The surface this binder covers is formed by two helices, the edge of a strand and the N-terminal tail of a bacterial type II toxin of the RelE/ParE family. It is largely hydrophobic, with arginines alongside.

Target: MKPLRFVGSSLDDLRSMPATVRHALGIELMTVQYGGEPRDFKPMKAVGADAYEIRYRDIHGAFRVIYVARLADAVYVLHAFQKKTQKTPKSDIDLAARRYKSIGE

The starting binder is a nanobody, numbered here sequentially along its chain: QVKLEESGGGLVQAGRSLRLSCAASEHLDDSYAMGWFRQAPGKERESVAVIIPLFGLTSYADSVKGRFTISRDNAKKTLYLQMNSLKPEDTAVYYCAAKNIEASGYDSWGQGTQVTVSS

Predicted structure:
């Protein structure tokens, strides 16, 4: 099972989420750590190759985690956020893309 | 560095229960994972149960699922392992361990407590 690594403020952003949301996202992240696929996810080509977005929704709203799992050393959590609109905002995509580039260096 | 101290091991008949305790020298926040590991003679140390407070998650080895329960009491700074329906195969030294969730390995370990299950 690969360890998690949180890029930038992504750990603190995840901590700020409601406990039930953290639990649900944690199940999905643990699945990815074992080499599986989340129940609801999509490719994030604008972030980078092999970047994906976990999608989760409950009474608190819509939540997203952008990650990279192909690297051998860890599952990298690039960005965790609550989605306020139907589309992922460009600012969230750009932030994840900057963080994606930082893990390749 | 967090100091960990296990207690509650001993000799017990198969089918009975034991509860292990692990006292921590300081409070571990939700950025830590904690777990129980065990090592039988001539075997490699294996993960038994892990708790990840950030996610409210627990994970168990297949061999102990349904029989063992990991829990913690933050007020007492104590991690527990409730071991029910014990089998001779559960005989091992049991270790408590902690790590930051971003670490690749556990860096804080207790001295271990022996559990011996007789048939």
């Amino acid at each position: 099972m690969k360890p998690l690594r949180f890029v930038g403020s992504s750990l603190d952003d995840l901590r700020s989420m409601p406990a039930t949301v953290r639990h649900a996202l944690g199940i999905e992240l643990m699945t990815v750590q074992y080499g599986g696929e989340p129940r609801d996810f999509k490719p994030m080509k604008a972030v980078g190759a092999d970047a994906y977005e976990i999608r989760y929704r409950d009474i608190h709203g819509a939540f997203r985690v952008i990650y990279v799992a192909r690297l051998a050393d860890a599952v990298y959590v690039l960005h965790a956020f609550q989605k306020k609109t139907q589309k992922t905002p460009k600012s969230d995509i750009d932030l994840a893309a900057r963080r994606y580039k930082s893990i390749g260096e | 560095q967090v100091k960990l101290e296990e207690s509650g091991g001993g000799l017990v008949q198969a089918g009975r229960s034991l509860r292990l305790s692990c006292a921590a020298s300081e409070h571990l926040d939700d950025s830590y994972a904690m777990g129980w590991f065990r090592q039988a003679p001539g075997k490699e140390r294996e993960s038994v149960a892990v708790i990840i407070p950030l996610f409210g998650l627990t994970s168990y080895a297949d061999s102990v699922k349904g029989r063992f329960t990991i829990s913690r009491d933050n007020a007492k700074k104590t991690l527990y392992l409730q071991m029910n329906s014990l089998k001779p195969e559960d005989t091992a030294v049991y270790y408590c361990a902690a790590k930051n969730i971003e670490a690749s390995g556990y860096d804080s370990w207790g001295q271990g407590t022996q559990v011996t299950v007789s048939s």

All structures and binding effects below are computed estimates that only experiment could confirm.

At the start, the binder's CDR2 lies against the helices, with F55 among target residues L4, L14, R22, G26 and L29. In CDR1, D30 forms a salt bridge with target R15, while I101 and E102 of CDR3 meet target F6.

The first mutant swaps F to H at position 55, L to I at 57 and I to M at 101, and its predicted binding is weaker than the starting design's. The binder docks differently: H55 hydrogen-bonds to target E28, I57 meets target T31, and M101 moves to target A19. Polar histidine may suit the hydrophobic site poorly. The starting sequence remains the working design.

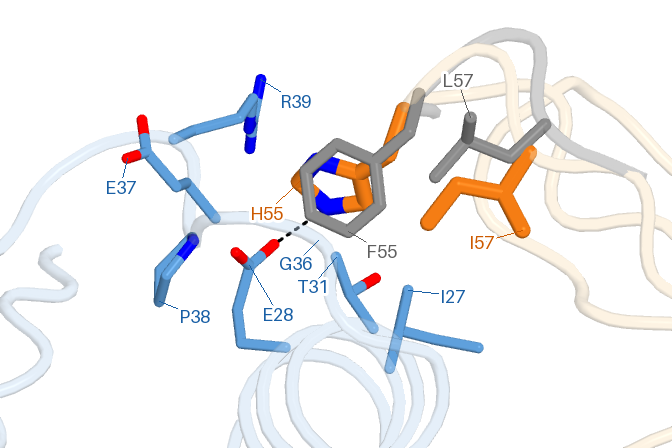
F to H at 55 and L to I at 57 near target E28, T31, P38 and R39, with the old binder laid onto the new pose (old side chains gray, new orange, target residues blue). In every panel, a dashed line is a polar contact in that particular model; the text goes by what most predictions agree on, which may be fewer bonds.

With K to R at position 99 and A to V at 103, predicted binding goes up. These CDR3 side chains only graze target M1 and P3, but elsewhere binder L54 gains contact with L11, S104 settles against P3, and I101 forms a backbone hydrogen bond with L4. The benefit may therefore be indirect, through better seating of the loops. This becomes the working design.

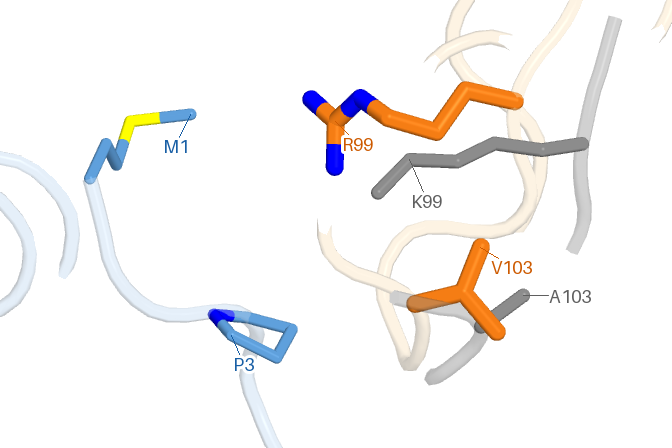
A to V at 103 and K to R at 99, beside target M1 and P3.

In the mutant with F to Y at position 55, L to F at 57 and R to H at 99, the modelled association is far weaker than in the working design. No reliable pose emerges. Tyrosine's hydroxyl and a bulkier residue 57 could both crowd the helix around target G26.

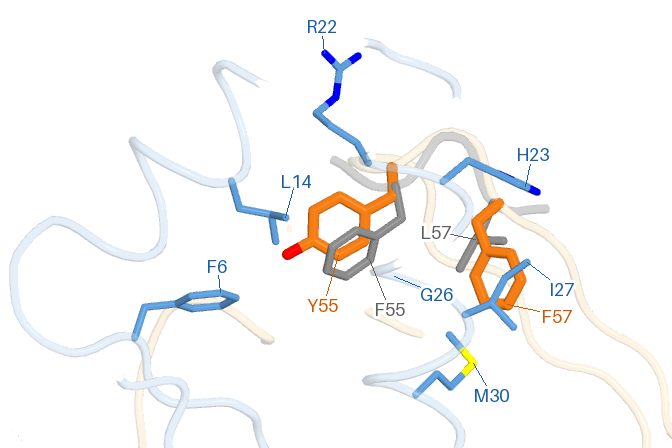
F to Y at 55 and L to F at 57, with target L14, H23, G26 and I27.

Following S to A at position 31, G to L at 56 and L to I at 57, the binder is predicted to bind more strongly. Glycine offered only a backbone hydrogen bond to target H23; leucine keeps it and also rests against A19 and R22. I57 trades contact with target H23 for M30, while A31 brushes target L11. Binder D30 and L54 also gain packing against R15. Broader nonpolar coverage plausibly explains the gain, and all three swaps are carried forward.

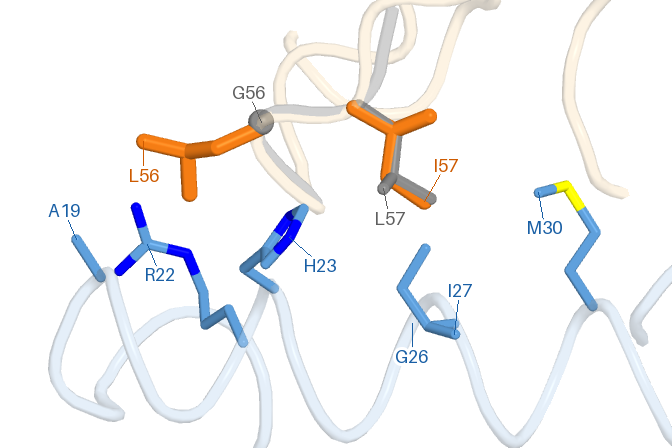
L to I at 57 and G to L at 56, along target A19, R22, I27 and M30.

Bearing L to Y at position 54 and I to H at 57, the binder is expected to bind far less strongly. Its placement is uncertain. The original side chains covered target L11 and R15, and G26, I27 and M30, respectively, surfaces that may favor aliphatic groups over polar rings.

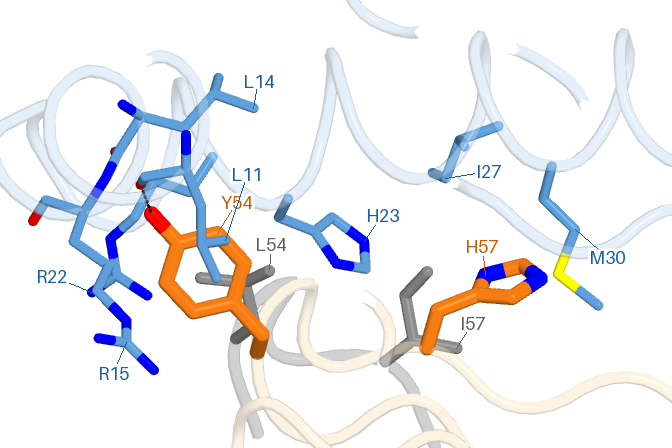
L to Y at 54 and I to H at 57, with target L11, R15, I27 and M30.

The mutant with E to A at position 102, V to S at 103 and S to L at 104 shows much poorer predicted binding. Glutamate lay along target L4, R5 and F6 and hydrogen-bonded to the F6 backbone, whereas alanine only skims the strand. Positions 103 and 104 stay near target P3, but binder L54 loses L11. Losing the glutamate's grip is a likely contributor.

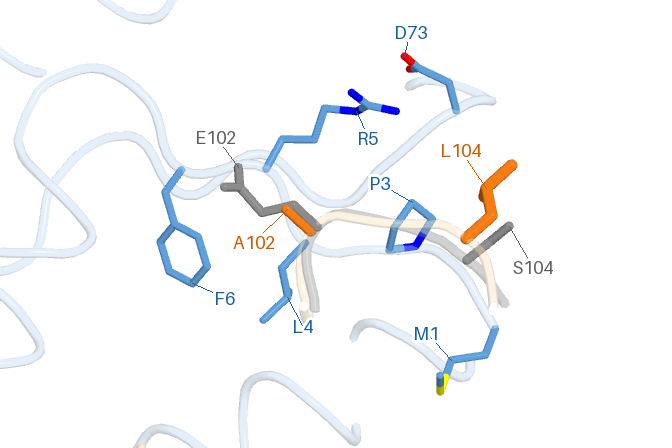
E to A at 102 and S to L at 104, beside target P3, L4, R5 and F6.

For D to N at position 29, D to E at 30 and R to N at 99, computed binding is far weaker. Both aspartates of the working design pair with target R15. Neutral N29 gives up its salt bridge, while E30 keeps one but loses its packing. In CDR3, N99 makes no steady contact, E102 releases target F6 and S104 leaves P3, suggesting that both ends of the interface loosen.

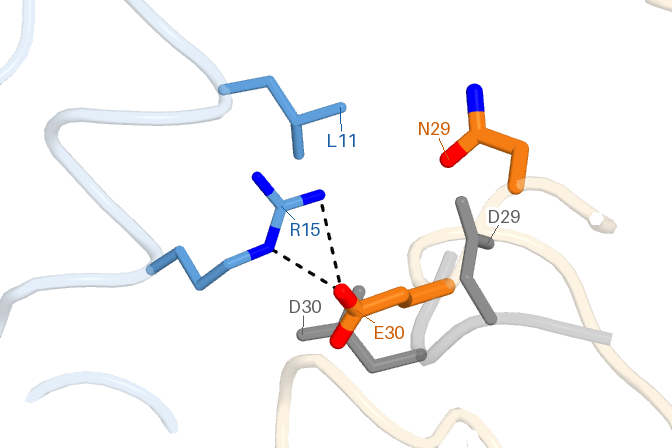
D to E at 30 and D to N at 29, near target L11 and R15.

With F to Q at position 55, L to T at 56 and E to Y at 102, predicted binding falls sharply. The binder finds no dependable position. Two hydrophobic CDR2 side chains turn polar and the hydrogen-bonding glutamate is replaced, any of which could be costly.

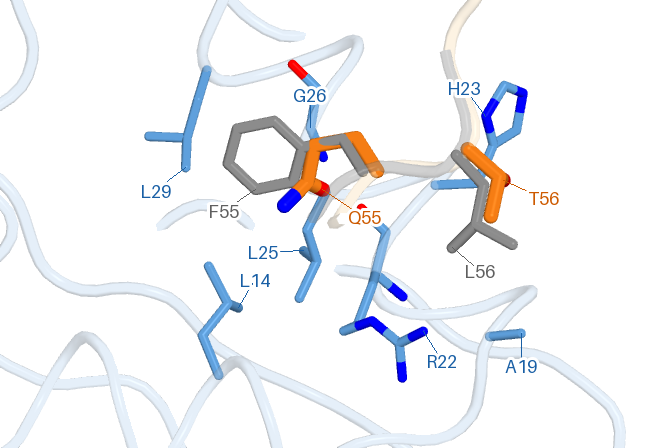
F to Q at 55 and L to T at 56, laid onto the working design's pose near target L14, A19, R22 and L29.

In the mutant with F to Y at position 55 and I to F at 101, the computed interaction is much weaker. The docking is unresolved. Burying a hydroxyl among target L4, L14 and L29 would probably be unfavorable, although the larger residue 101 may share the blame.

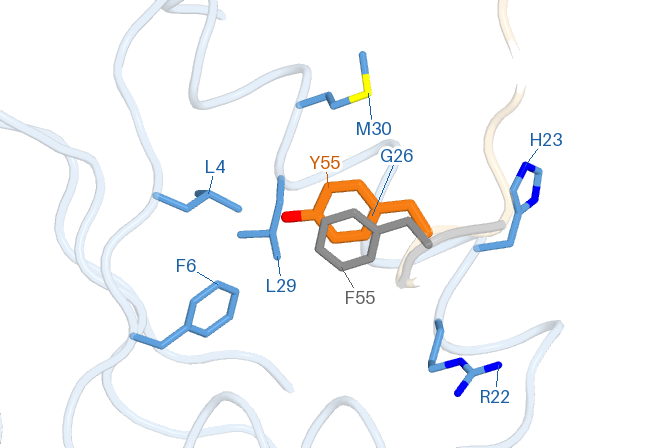
F to Y at 55, with target L4, G26 and L29.

Following L to W at position 54 and L to I at 56, the binder is predicted to bind far more weakly. No arrangement is convincing. Tryptophan may be too large for the space by target L11 and R15, and isoleucine, branched close to the backbone, may fit A19 and R22 less well.

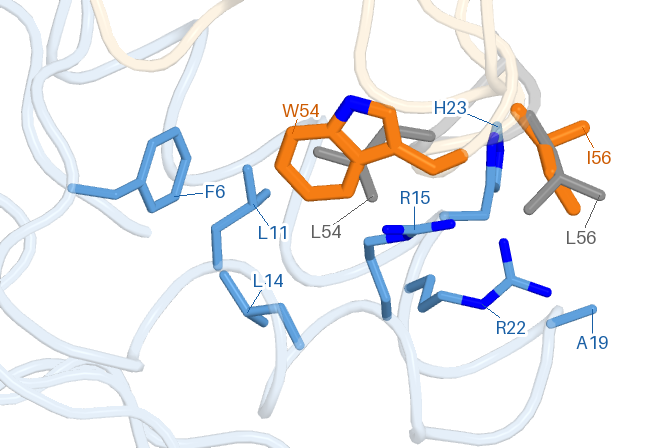
L to W at 54 and L to I at 56, with target L11, R15, A19 and R22.

Carrying L to Y at position 54, L to V at 56 and I to F at 57, the binder is expected to hold the target much less tightly. The pose shifts. Y54 reaches target L14 but loses the backbone hydrogen bond to R22, V56 no longer covers A19 and R22, and F57 leaves G26. Binder D29 also loses its salt bridge to R15, and E102 its packing on R5. A new local contact can evidently come at the expense of the overall fit.

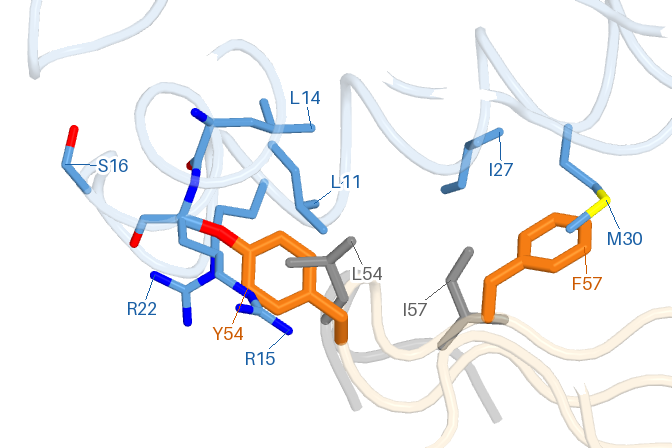
L to Y at 54 and I to F at 57, with target L11, L14, I27 and M30.

The mutant with L to A at position 54, I to V at 57 and R to L at 99 shows far poorer modelled binding. It yields no trustworthy complex. The shorter CDR2 side chains would presumably leave target L11 and M30 less covered.

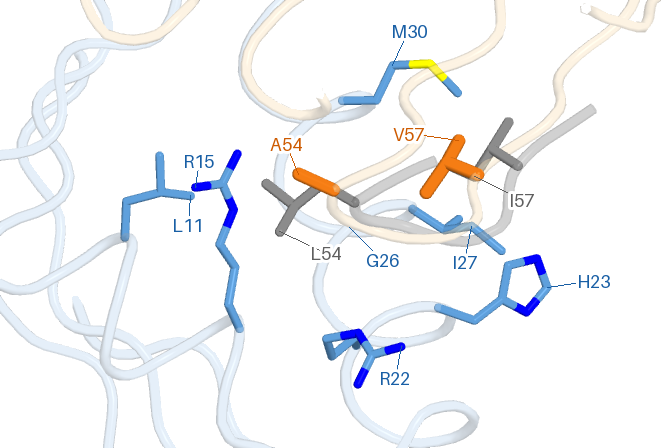
I to V at 57 and L to A at 54, with target L11, R15, I27 and M30.

For L to V at position 54, I to F at 101 and S to A at 104, predicted binding is far below the working design's. Valine keeps the backbone bond to target R22 but no longer packs against L11 or R15. F101 lies on target L4 and F6 without the backbone bond to L4, and A104 leaves P3. Binder E102 loses its hydrogen bond to F6 and its contact with R5, while D30 loses packing on R15. The added ring apparently cannot offset these losses.

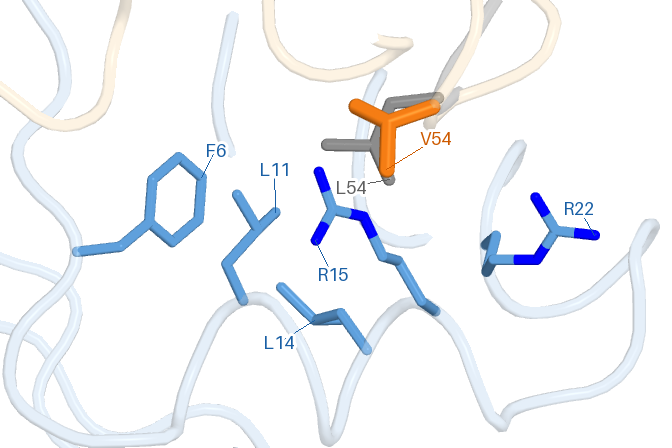
L to V at 54, with target L11, R15 and R22.

With L to F at position 54 and F to L at 55, computed binding drops steeply. The pose cannot be assigned with confidence. The two residues merely change places, so shape at each site seems to matter beyond overall hydrophobicity.

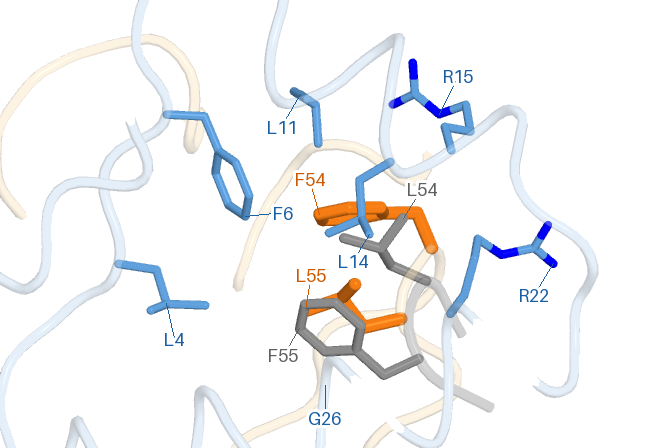
F to L at 55 and L to F at 54, with target L4, L11, L14 and G26.

In the mutant with D to P at position 30, L to P at 54 and L to I at 56, the predicted hold on the target is far weaker. No clear binding mode appears. Proline removes a charge that paired with target R15, and its rigid backbone could distort either loop.

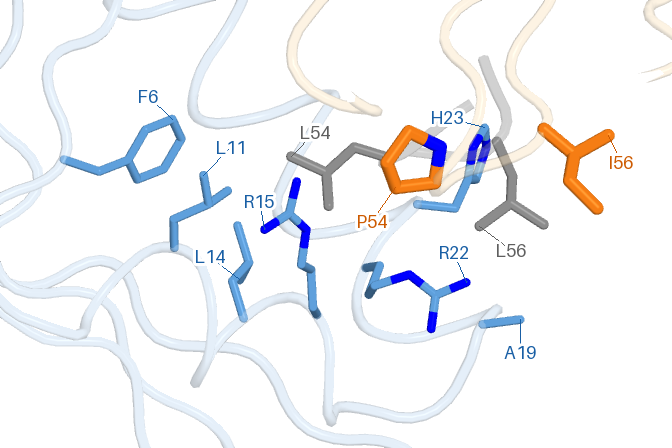
L to P at 54 and L to I at 56, laid onto the working design's pose near target L11, R15, A19 and R22.

Following L to M at position 54, I to P at 57 and S to L at 104, the binder is expected to bind much more weakly. Its orientation is undetermined. Methionine is a mild replacement, so proline may be the greater disturbance to CDR2, but their effects cannot be separated.

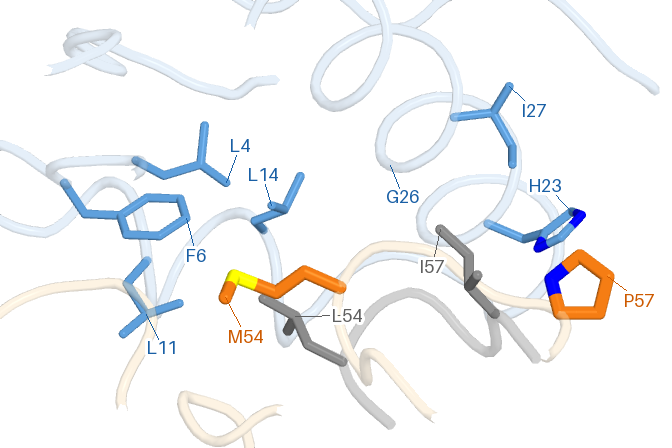
I to P at 57 and L to M at 54, laid onto the working design's pose near target L11, G26 and I27.

Bearing P to D at position 53, I to L at 101 and G to S at 105, the binder is predicted to bind more strongly. D53 lightly touches target R22, where proline made no steady contact, and its negative charge may complement the arginine. L101 keeps the backbone bond to target L4 but loses packing on F6, and S105 has no lasting contact. Binder A31 now rests against target L11. These small changes do not clearly explain the gain. All three swaps are kept.

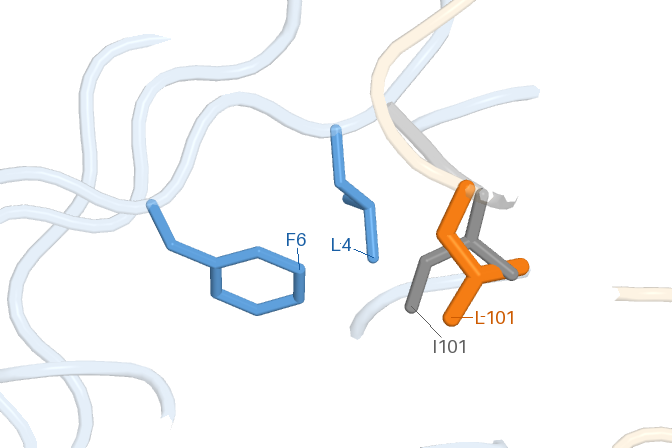
I to L at 101, beside target L4 and F6.

This mutant is the best overall, with a confidently modelled interface and far better predicted binding than the start: QVKLEESGGGLVQAGRSLRLSCAASEHLDDAYAMGWFRQAPGKERESVAVIIDLFLITSYADSVKGRFTISRDNAKKTLYLQMNSLKPEDTAVYYCAARNLEVSSYDSWGQGTQVTVSS

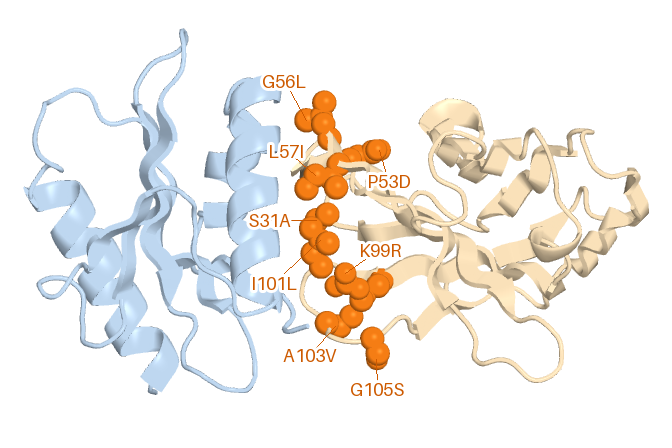
The final complex, with the target pale blue, the binder pale orange and side chains that differ from the start as orange spheres.

For this target, the predictions favor a closely fitted hydrophobic CDR2: leucine at 54 against L11 and R15, phenylalanine at 55 among L4, L14, G26 and L29, leucine at 56 over A19 and R22, and isoleucine at 57 on G26, I27 and M30. The backbone of this loop also hydrogen-bonds to target R22 and H23. In CDR1, they favor aspartates at 29 and 30 for target R15, and a small alanine at 31 for L11. In CDR3, they favor an aliphatic residue at 101 whose backbone pairs with target L4, glutamate at 102 along R5 and F6, and serine at 104 against P3.

They disfavor resizing residue 54, replacing F55, putting rings at 57, introducing prolines at contact positions, and removing the acidic side chains at 29, 30 or 102. Because every mutant combines several swaps, these preferences are inferred from patterns, and none is established for a single position.